# Tuning a minibinder against a Phaeodactylibacter transposase family protein

The starting design is a 76-residue, three-helix minibinder that rests its second and third helices against a transposase family protein from Phaeodactylibacter. All structures and outcomes here are a model's predictions, unverified by experiment.

Target sequence: MDYRTITSKRQFKDATSYNKADFLKLLKDYEDTYFDKYGKSYEKYIEENVLEIPKLKTLGDALFFVLFKLKNDMIWGSFGLVFNMSESAAHRNFELFLSLLEETLDKKK

Starting binder: SSEERDEEYYKEVQDIADEIDELEKETDDEEIKKLLRQWRKLFRRMLASKKANTGLFQLLKEEFKKRLDELIKRKQ

A model of the two together, with the target as the first chain:
């Protein structure tokens, strides 16, 4: 599922609890938190270190993925299905990218 | 009315689950059948939910159709 193709305000808010403008503001902070922590962008890390393109290609994809799980509380199997990954991959990715979101929100305090 | 919108929502979710039932009868491909069963389970959980979520349903329906189309094309 690609958040960039979602043009309906209703659909975007039902998926994430955010309107797209507020999502993009949070995404900027999320990207800054990642860069502050690792010294390079997530996309550059993937380009340099990953043999296969991951399902979550950008931090925008990762943030949308996390917010989707938080809003909709799908069982892990269904959540993985929606994002075209295994249940175990969905669980690992969620823990990783939820941690980054928590760090991002703590910095804004 | 919100009752009419909820009734239409659940009818639409039921319709996609019924469509998946028919699609499963039309194929012998086990990989396609597996995808159909996984998505039918997801939509049936939405039917059991007391909370209509029209925006989410439209996104999931779109994603299902995309994934099914891609799988069918890959096998041609």

On binder helix 2, Q38, W39, L42 and R45 cover target I75, S78, L81 and V82. The binder's loop residue N53 and nearby G55 meet target D14. Along helix 3, L56, L59 and L60 lie against a largely nonpolar surface that includes target I6, F68 and V82, while binder E63 and R67 reach target M1 and N84, respectively.

Each candidate makes swaps in the best binder so far, called the reference, and is compared with it.

## 1. Q38E and L42A

On helix 2, Q38 touches target L81 and L42 touches target S78. With Q38E and L42A, is binding increased, decreased or unchanged?

Result: Greatly decreased, the model predicts. E38 still meets target L81, but A42 only grazes S78. Lost bulk or the new charge could be responsible.

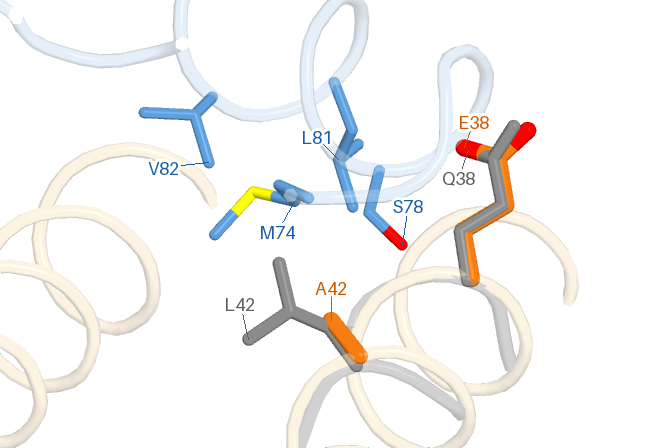
L42A and Q38E by target S78 and L81, with old side chains gray, new ones orange and target residues blue. Here and below, any dashes link polar atoms that lie close in one sampled model; the discussion ignores those that don't recur across predictions.

## 2. W39F and L59P

W39 leans on target L81 and V82, and L59 on target I6 and Q11. How do W39F and L59P look for binding?

Result: Very poor; predicted binding deteriorates sharply. F39 loses target V82, P59 trades target I6 for M1, and neighboring contacts shift. Proline, lacking a backbone NH, may distort helix 3.

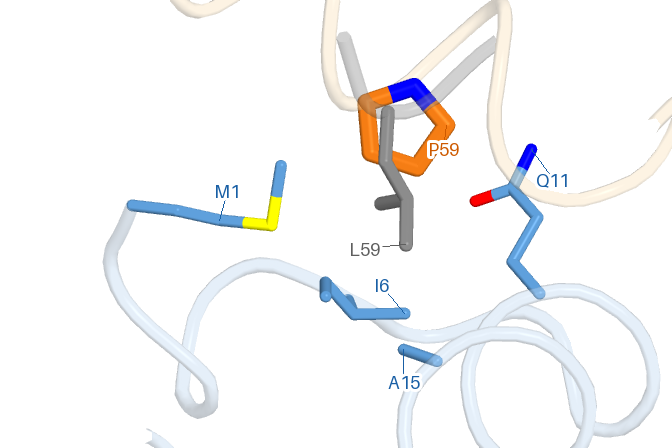
L59P beside target M1, I6, Q11 and A15.

## 3. N53G, L56M, L60I and E63N

N53 meets target D14, L56 target F68 and N72, L60 target V82, and E63 target M1. How does this set rate for binding?

Result: Very harmful, most likely. The model cannot place the binder reliably, so no single swap can be blamed.

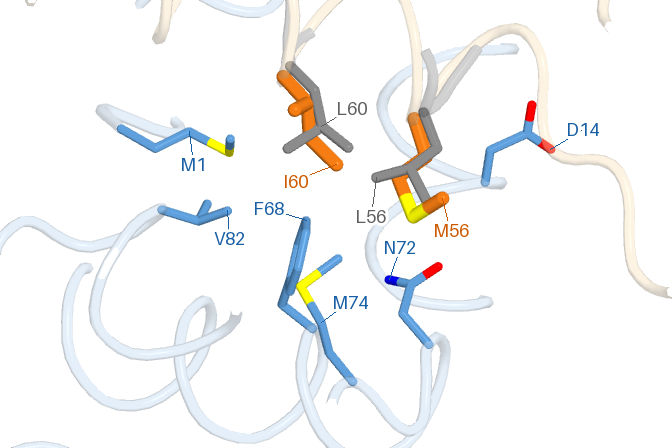
L56M and L60I near target F68, N72, M74 and V82.

## 4. L42F, R45S, L60S and E63D

L42, R45, L60 and E63 touch target S78, I75, V82 and M1, respectively. Suppose all four swaps are introduced: what happens to binding?

Result: It probably weakens greatly. No dependable pose emerges, though serine at 60 plausibly offers target V82 too little nonpolar surface.

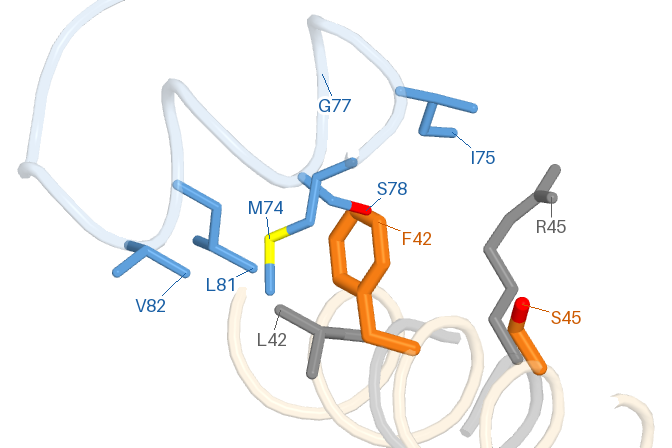
L42F and R45S, laid onto the reference's pose, near target I75 and S78.

## 5. R45Y and N53K

R45 rests on target I75, and N53 on target D14. What is the binding consequence of R45Y with N53K?

Result: Reduced predicted binding. Y45 finds no lasting partner, K53 merely brushes target N72, and binder L42 leaves target S78. Neither newcomer appears to replace the lost packing.

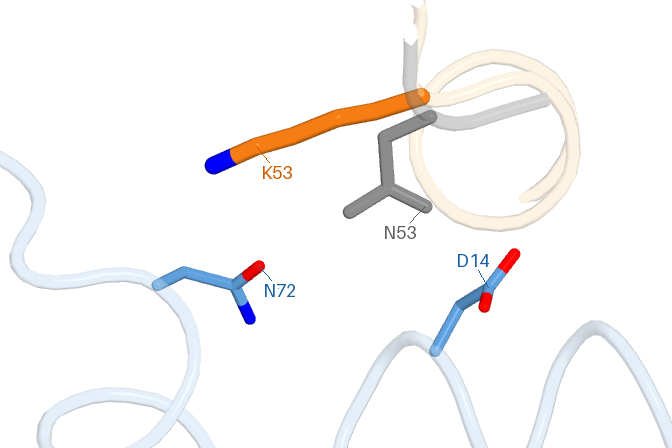
N53K near target D14 and N72.

## 6. Q38D and L59F

Q38 contacts target L81, while L59 contacts target I6 and Q11. Do Q38D and L59F increase binding, decrease it or leave it unchanged?

Result: A large predicted decrease. Yet D38 keeps its contact, and F59 adds target M1, F64 and F68. The contacts don't explain the drop; a crowded ring or an acid beside a leucine might.

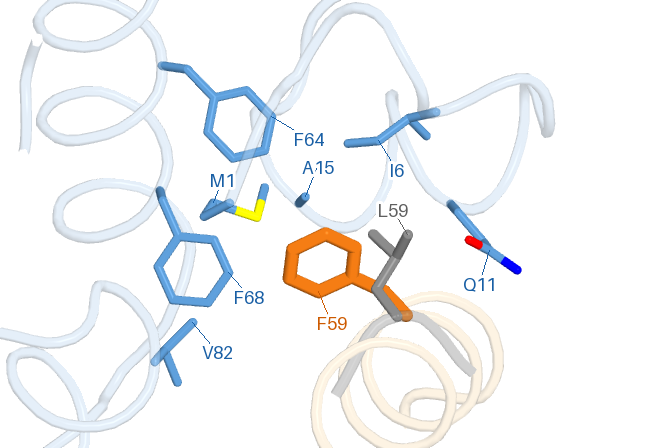
L59F among target M1, I6, Q11, F64 and F68.

## 7. T54N, L56A, L60M and R67Y

On helix 3, T54 grazes target R10 and D14, L56 meets target F68 and N72, and L60 meets target V82. R67 hydrogen-bonds to target N84 and the L81 backbone. How do these swaps look?

Result: Unremarkable, with predicted binding about unchanged. A56 gives up most of its packing, while M60 adds target F68 and M74, perhaps compensating. Y67 bonds to the target's V82 backbone and lies against N84. The starting design remains the reference.

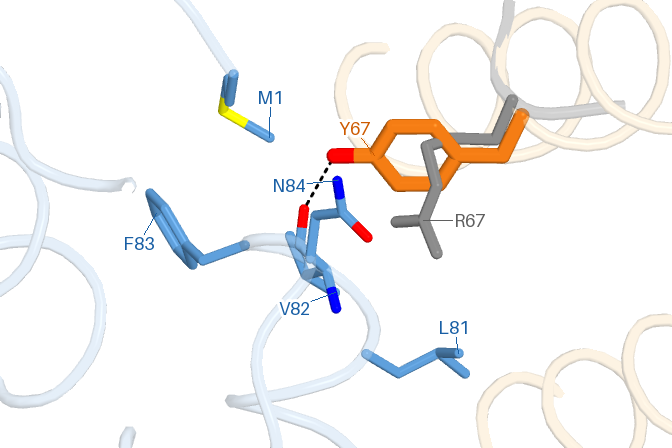
R67Y near target L81, V82 and N84.

## 8. E63L and R67Q

E63 sits against target M1, and R67 bonds to target L81 and N84. How do E63L and R67Q rate for binding?

Result: Beneficial, most likely, and both enter the reference. L63 meets target V82, and Q67 keeps the backbone bond to target L81. Elsewhere, binder N53 gains a bond to target D14, though W39 loses target V82. Uncharged side chains may suit this partly nonpolar patch, but the two swaps' effects can't be separated.

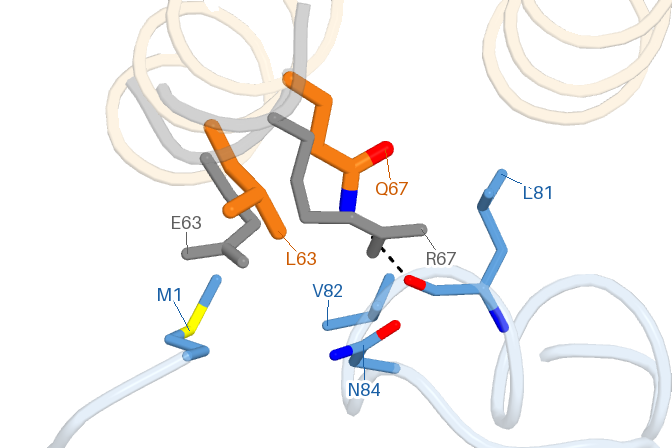
E63L and R67Q near target M1, L81, V82 and N84.

## 9. K41T, Q58L, L63Y and Q67E

K41 touches target I75 and L63 target V82, while Q58 and Q67 hydrogen-bond to target Q11 and L81. If these swaps go in, what happens to binding?

Result: It likely becomes much weaker. Both hydrogen bonds vanish, T41 loses contact, and Y63 shifts to target M1. Charged glutamate cannot donate to a backbone carbonyl, which may explain why E67 lets go.

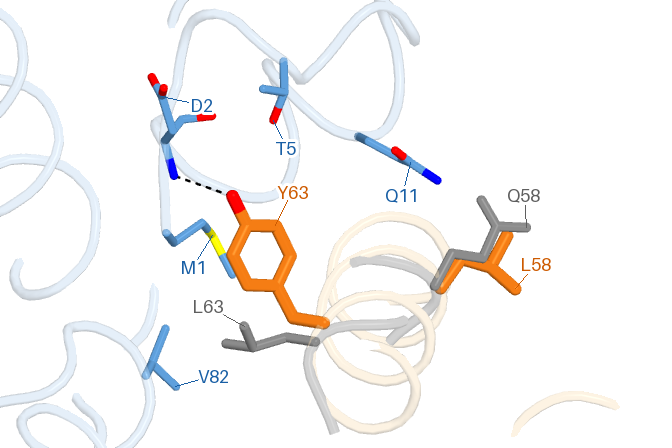
L63Y and Q58L near target M1, Q11 and V82.

## 10. R45E and L63Q

R45 lies on target I75, and L63 on target V82. What do R45E and L63Q mean for binding?

Result: Enhanced binding in the model, so both carry forward. E45 keeps target I75 and hydrogen-bonds to S78. Q63 touches target M1 and bonds to the V82 backbone, while binder Q67 gains a bond to target N84. These links seem to outweigh binder K41's lost packing and N53's lost bond.

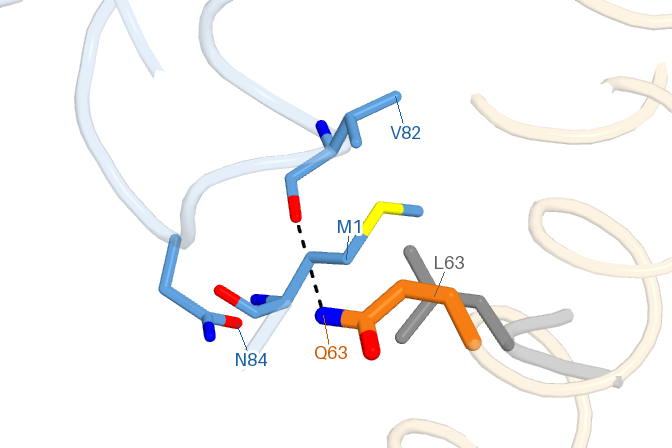
L63Q beside target M1, V82 and N84.

## 11. D6V and T54V

D6, on binder helix 1, has no regular target partner, and T54 skims target R10 and D14. With valine at both, is binding increased, decreased or unchanged?

Result: Essentially unchanged, as modelled, and the reference stays. Binder N53 gains a bond to target N72, but neither valine adds contact, probably because both lie outside the main interface.

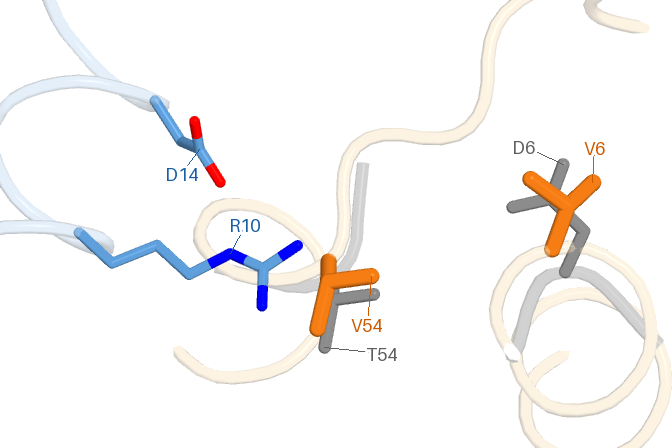
T54V and D6V, with target R10 and D14.

## 12. R5A, K41G, S49N and Q58E

R5 and S49 have no lasting target contacts; K41 just brushes target I75, and Q58 target Q11. How does this combination look?

Result: Promising: predicted binding improves, and all four swaps join the reference. E58 hydrogen-bonds to target Q11, while binder E45 and N53 gain bonds to the target backbone at I75 and D14. A5, G41 and N49 don't engage the target, so E58 is a plausible contributor, though it isn't tested alone.

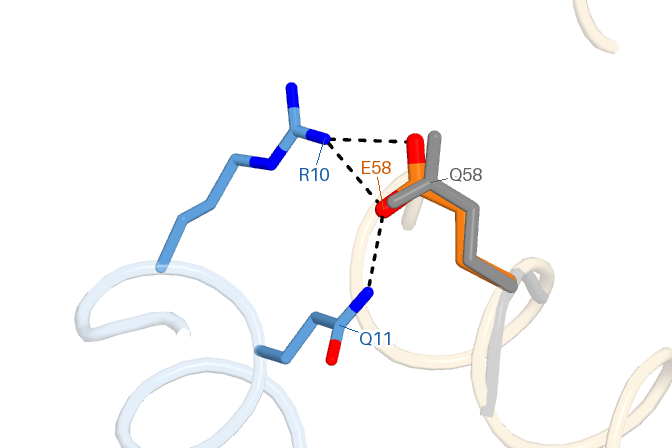
Q58E beside target R10 and Q11.

## 13. N49S, G55R, E58D and Q67W

N49 sits off the interface. G55's backbone bonds to target D14, E58 to target Q11, and Q67 to target L81 and N84. How do these swaps rate?

Result: Severely harmful, most likely. The binder's placement becomes uncertain. Arginine may not fit where glycine allows a close backbone approach, and the shorter D58 may not reach its partner.

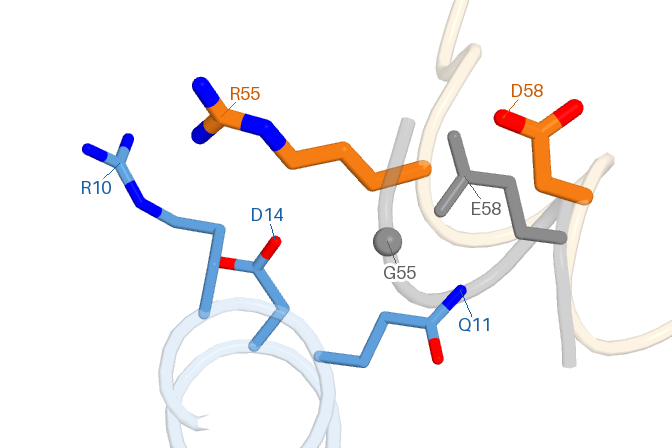
G55R and E58D near target R10, Q11 and D14.

## 14. W39L, L42I, L56H and Q67T

W39 covers target L81, L42 target M74 and S78, and L56 target F68 and N72. Q67 bonds to target L81 and N84. Suppose all four change: what happens to binding?

Result: It probably falls steeply. The model settles on no clear arrangement, possibly because both contacting helices are reshaped at once.

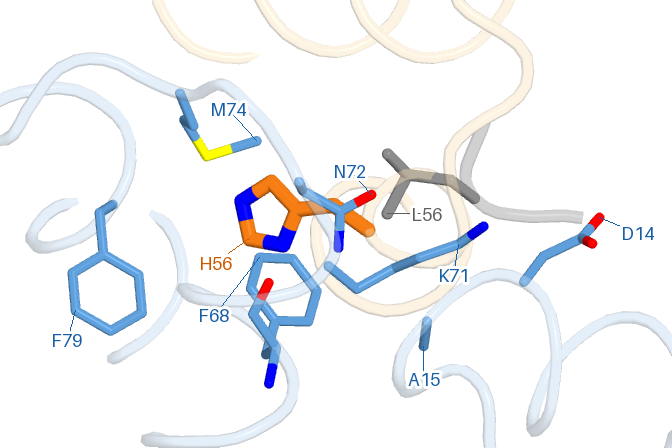
L56H, laid onto the reference's pose, near target F68 and N72.

## 15. E58R, L59G, Q63S and Q67V

L59 nestles against target M1, I6 and Q11. Binder E58, Q63 and Q67 supply hydrogen bonds to target Q11, L81, V82 and N84. What is the consequence for binding?

Result: Greatly reduced predicted binding, with no trustworthy pose. Glycine removes the leucine side chain and valine's side chain cannot hydrogen-bond, so helix 3 likely loses both kinds of grip.

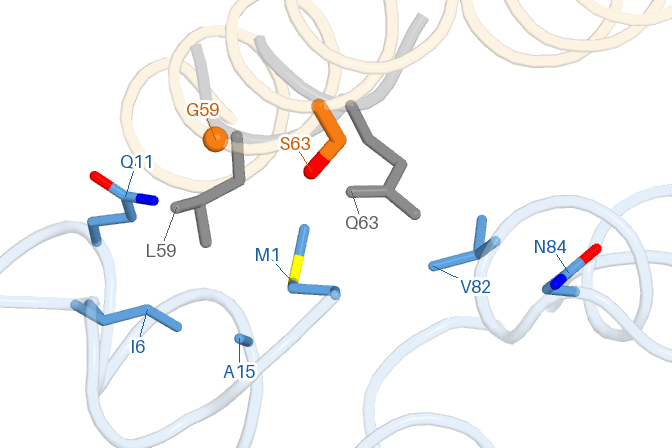
L59G and Q63S near target M1, I6, Q11 and V82.

## 16. K25A and R74S

Neither K25 on binder helix 1 nor R74 on helix 3 holds the target. Do K25A and R74S raise binding, lower it or leave it unchanged?

Result: About unchanged in the prediction, so neither is kept. The replacements also stay clear of the target, presumably why they matter little.

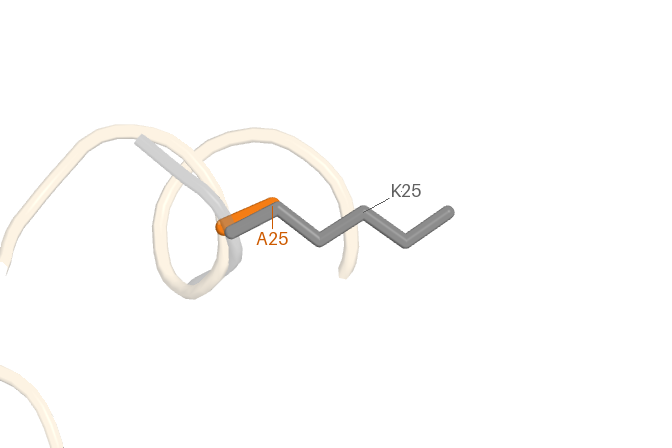
K25A, with no target residue close enough to draw.

## 17. I20T, K51H, T54V and K65R

Of these binder residues, only T54 reaches the target, lightly, at R10 and D14. How do the swaps look?

Result: Unremarkable; modelled binding stays level, and the reference stands. V54 settles against target R10, apparently to little effect, and the others remain unengaged.

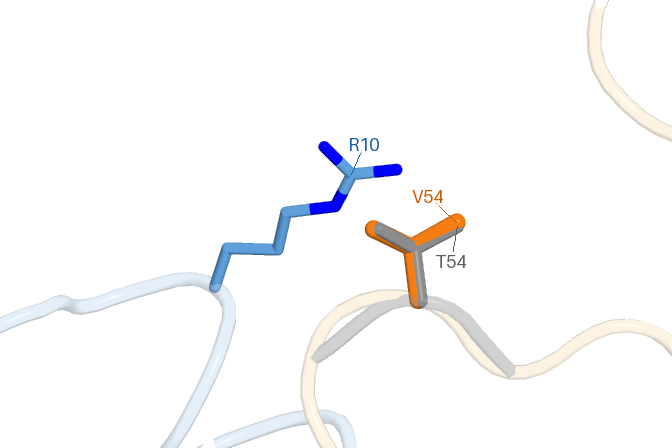
T54V beside target R10.

## 18. T54V and K61E

T54 skims target R10 and D14, while K61, also on helix 3, has no stable target partner. How does this pair rate?

Result: Neutral, most likely, and not carried forward. V54 again meets target R10, and E61 gains no contact. Position 54 seems a tolerant edge site.

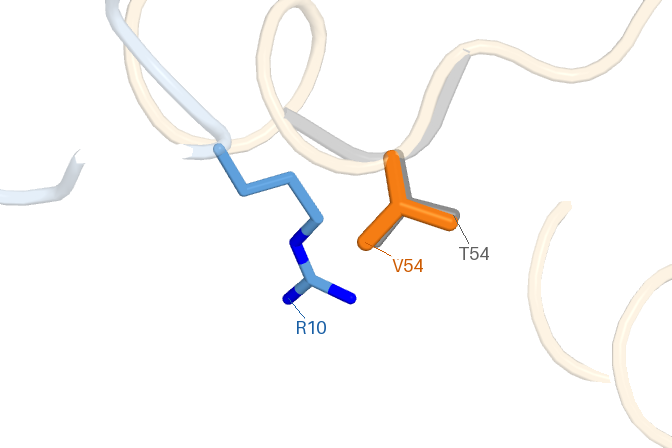
T54V with target R10.

## 19. W39L and N53K

W39 rests on target L81, and N53 touches target D14 and bonds to its backbone. What do W39L and N53K mean for binding?

Result: Much weaker predicted binding. L39 still reaches target L81, but K53 switches to target N72. Binder L56 gains a backbone bond to target D14, while Q63 loses target M1 and Q67 its bond to target N84. Either swap may nudge helix 3 out of place.

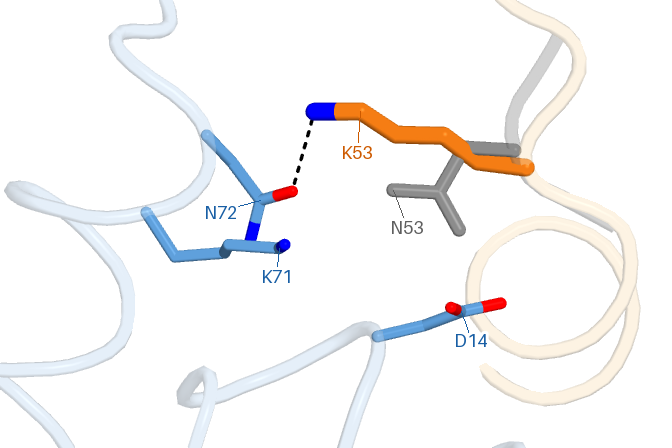
N53K near target D14, K71 and N72.

## What this target wants

The best design is candidate 12, predicted to bind far better than the start, with a confidently modelled interface. It carries R5A, K41G, R45E, S49N, Q58E, E63Q and R67Q.

Final binder: SSEEADEEYYKEVQDIADEIDELEKETDDEEIKKLLRQWRGLFREMLANKKANTGLFELLKEQFKKQLDELIKRKQ

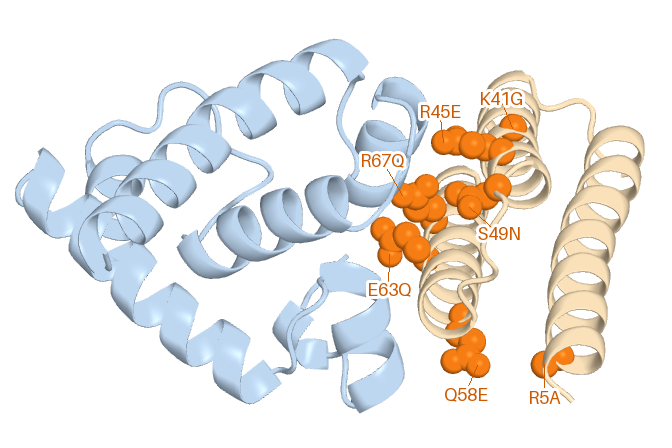
The final complex, with the target pale blue, the binder pale orange and side chains that differ from the start as orange spheres.

The predictions favor keeping a nonpolar core of binder W39, L42, L56, L59 and L60 against target L81, M74, F68, I6 and V82. There is some latitude, since alanine at 56 is tolerated in a candidate that also has methionine at 60.

Around that core, they favor hydrogen-bonding side chains: glutamate at 45 for target I75 and S78, asparagine at 53 for target D14, glutamate at 58 for target Q11, and glutamines at 63 and 67 for target L81, V82 and N84. Glycine at 55 supplies a backbone bond to target D14. Candidates that change only position 54 and residues off the interface make little predicted difference.

The predictions argue against acids at binder position 38, smaller residues at 39, lysine at 53, bulk at 55 and replacing leucine at 42 or 59. Every candidate combines several swaps, so these preferences are inferences from groups of changes.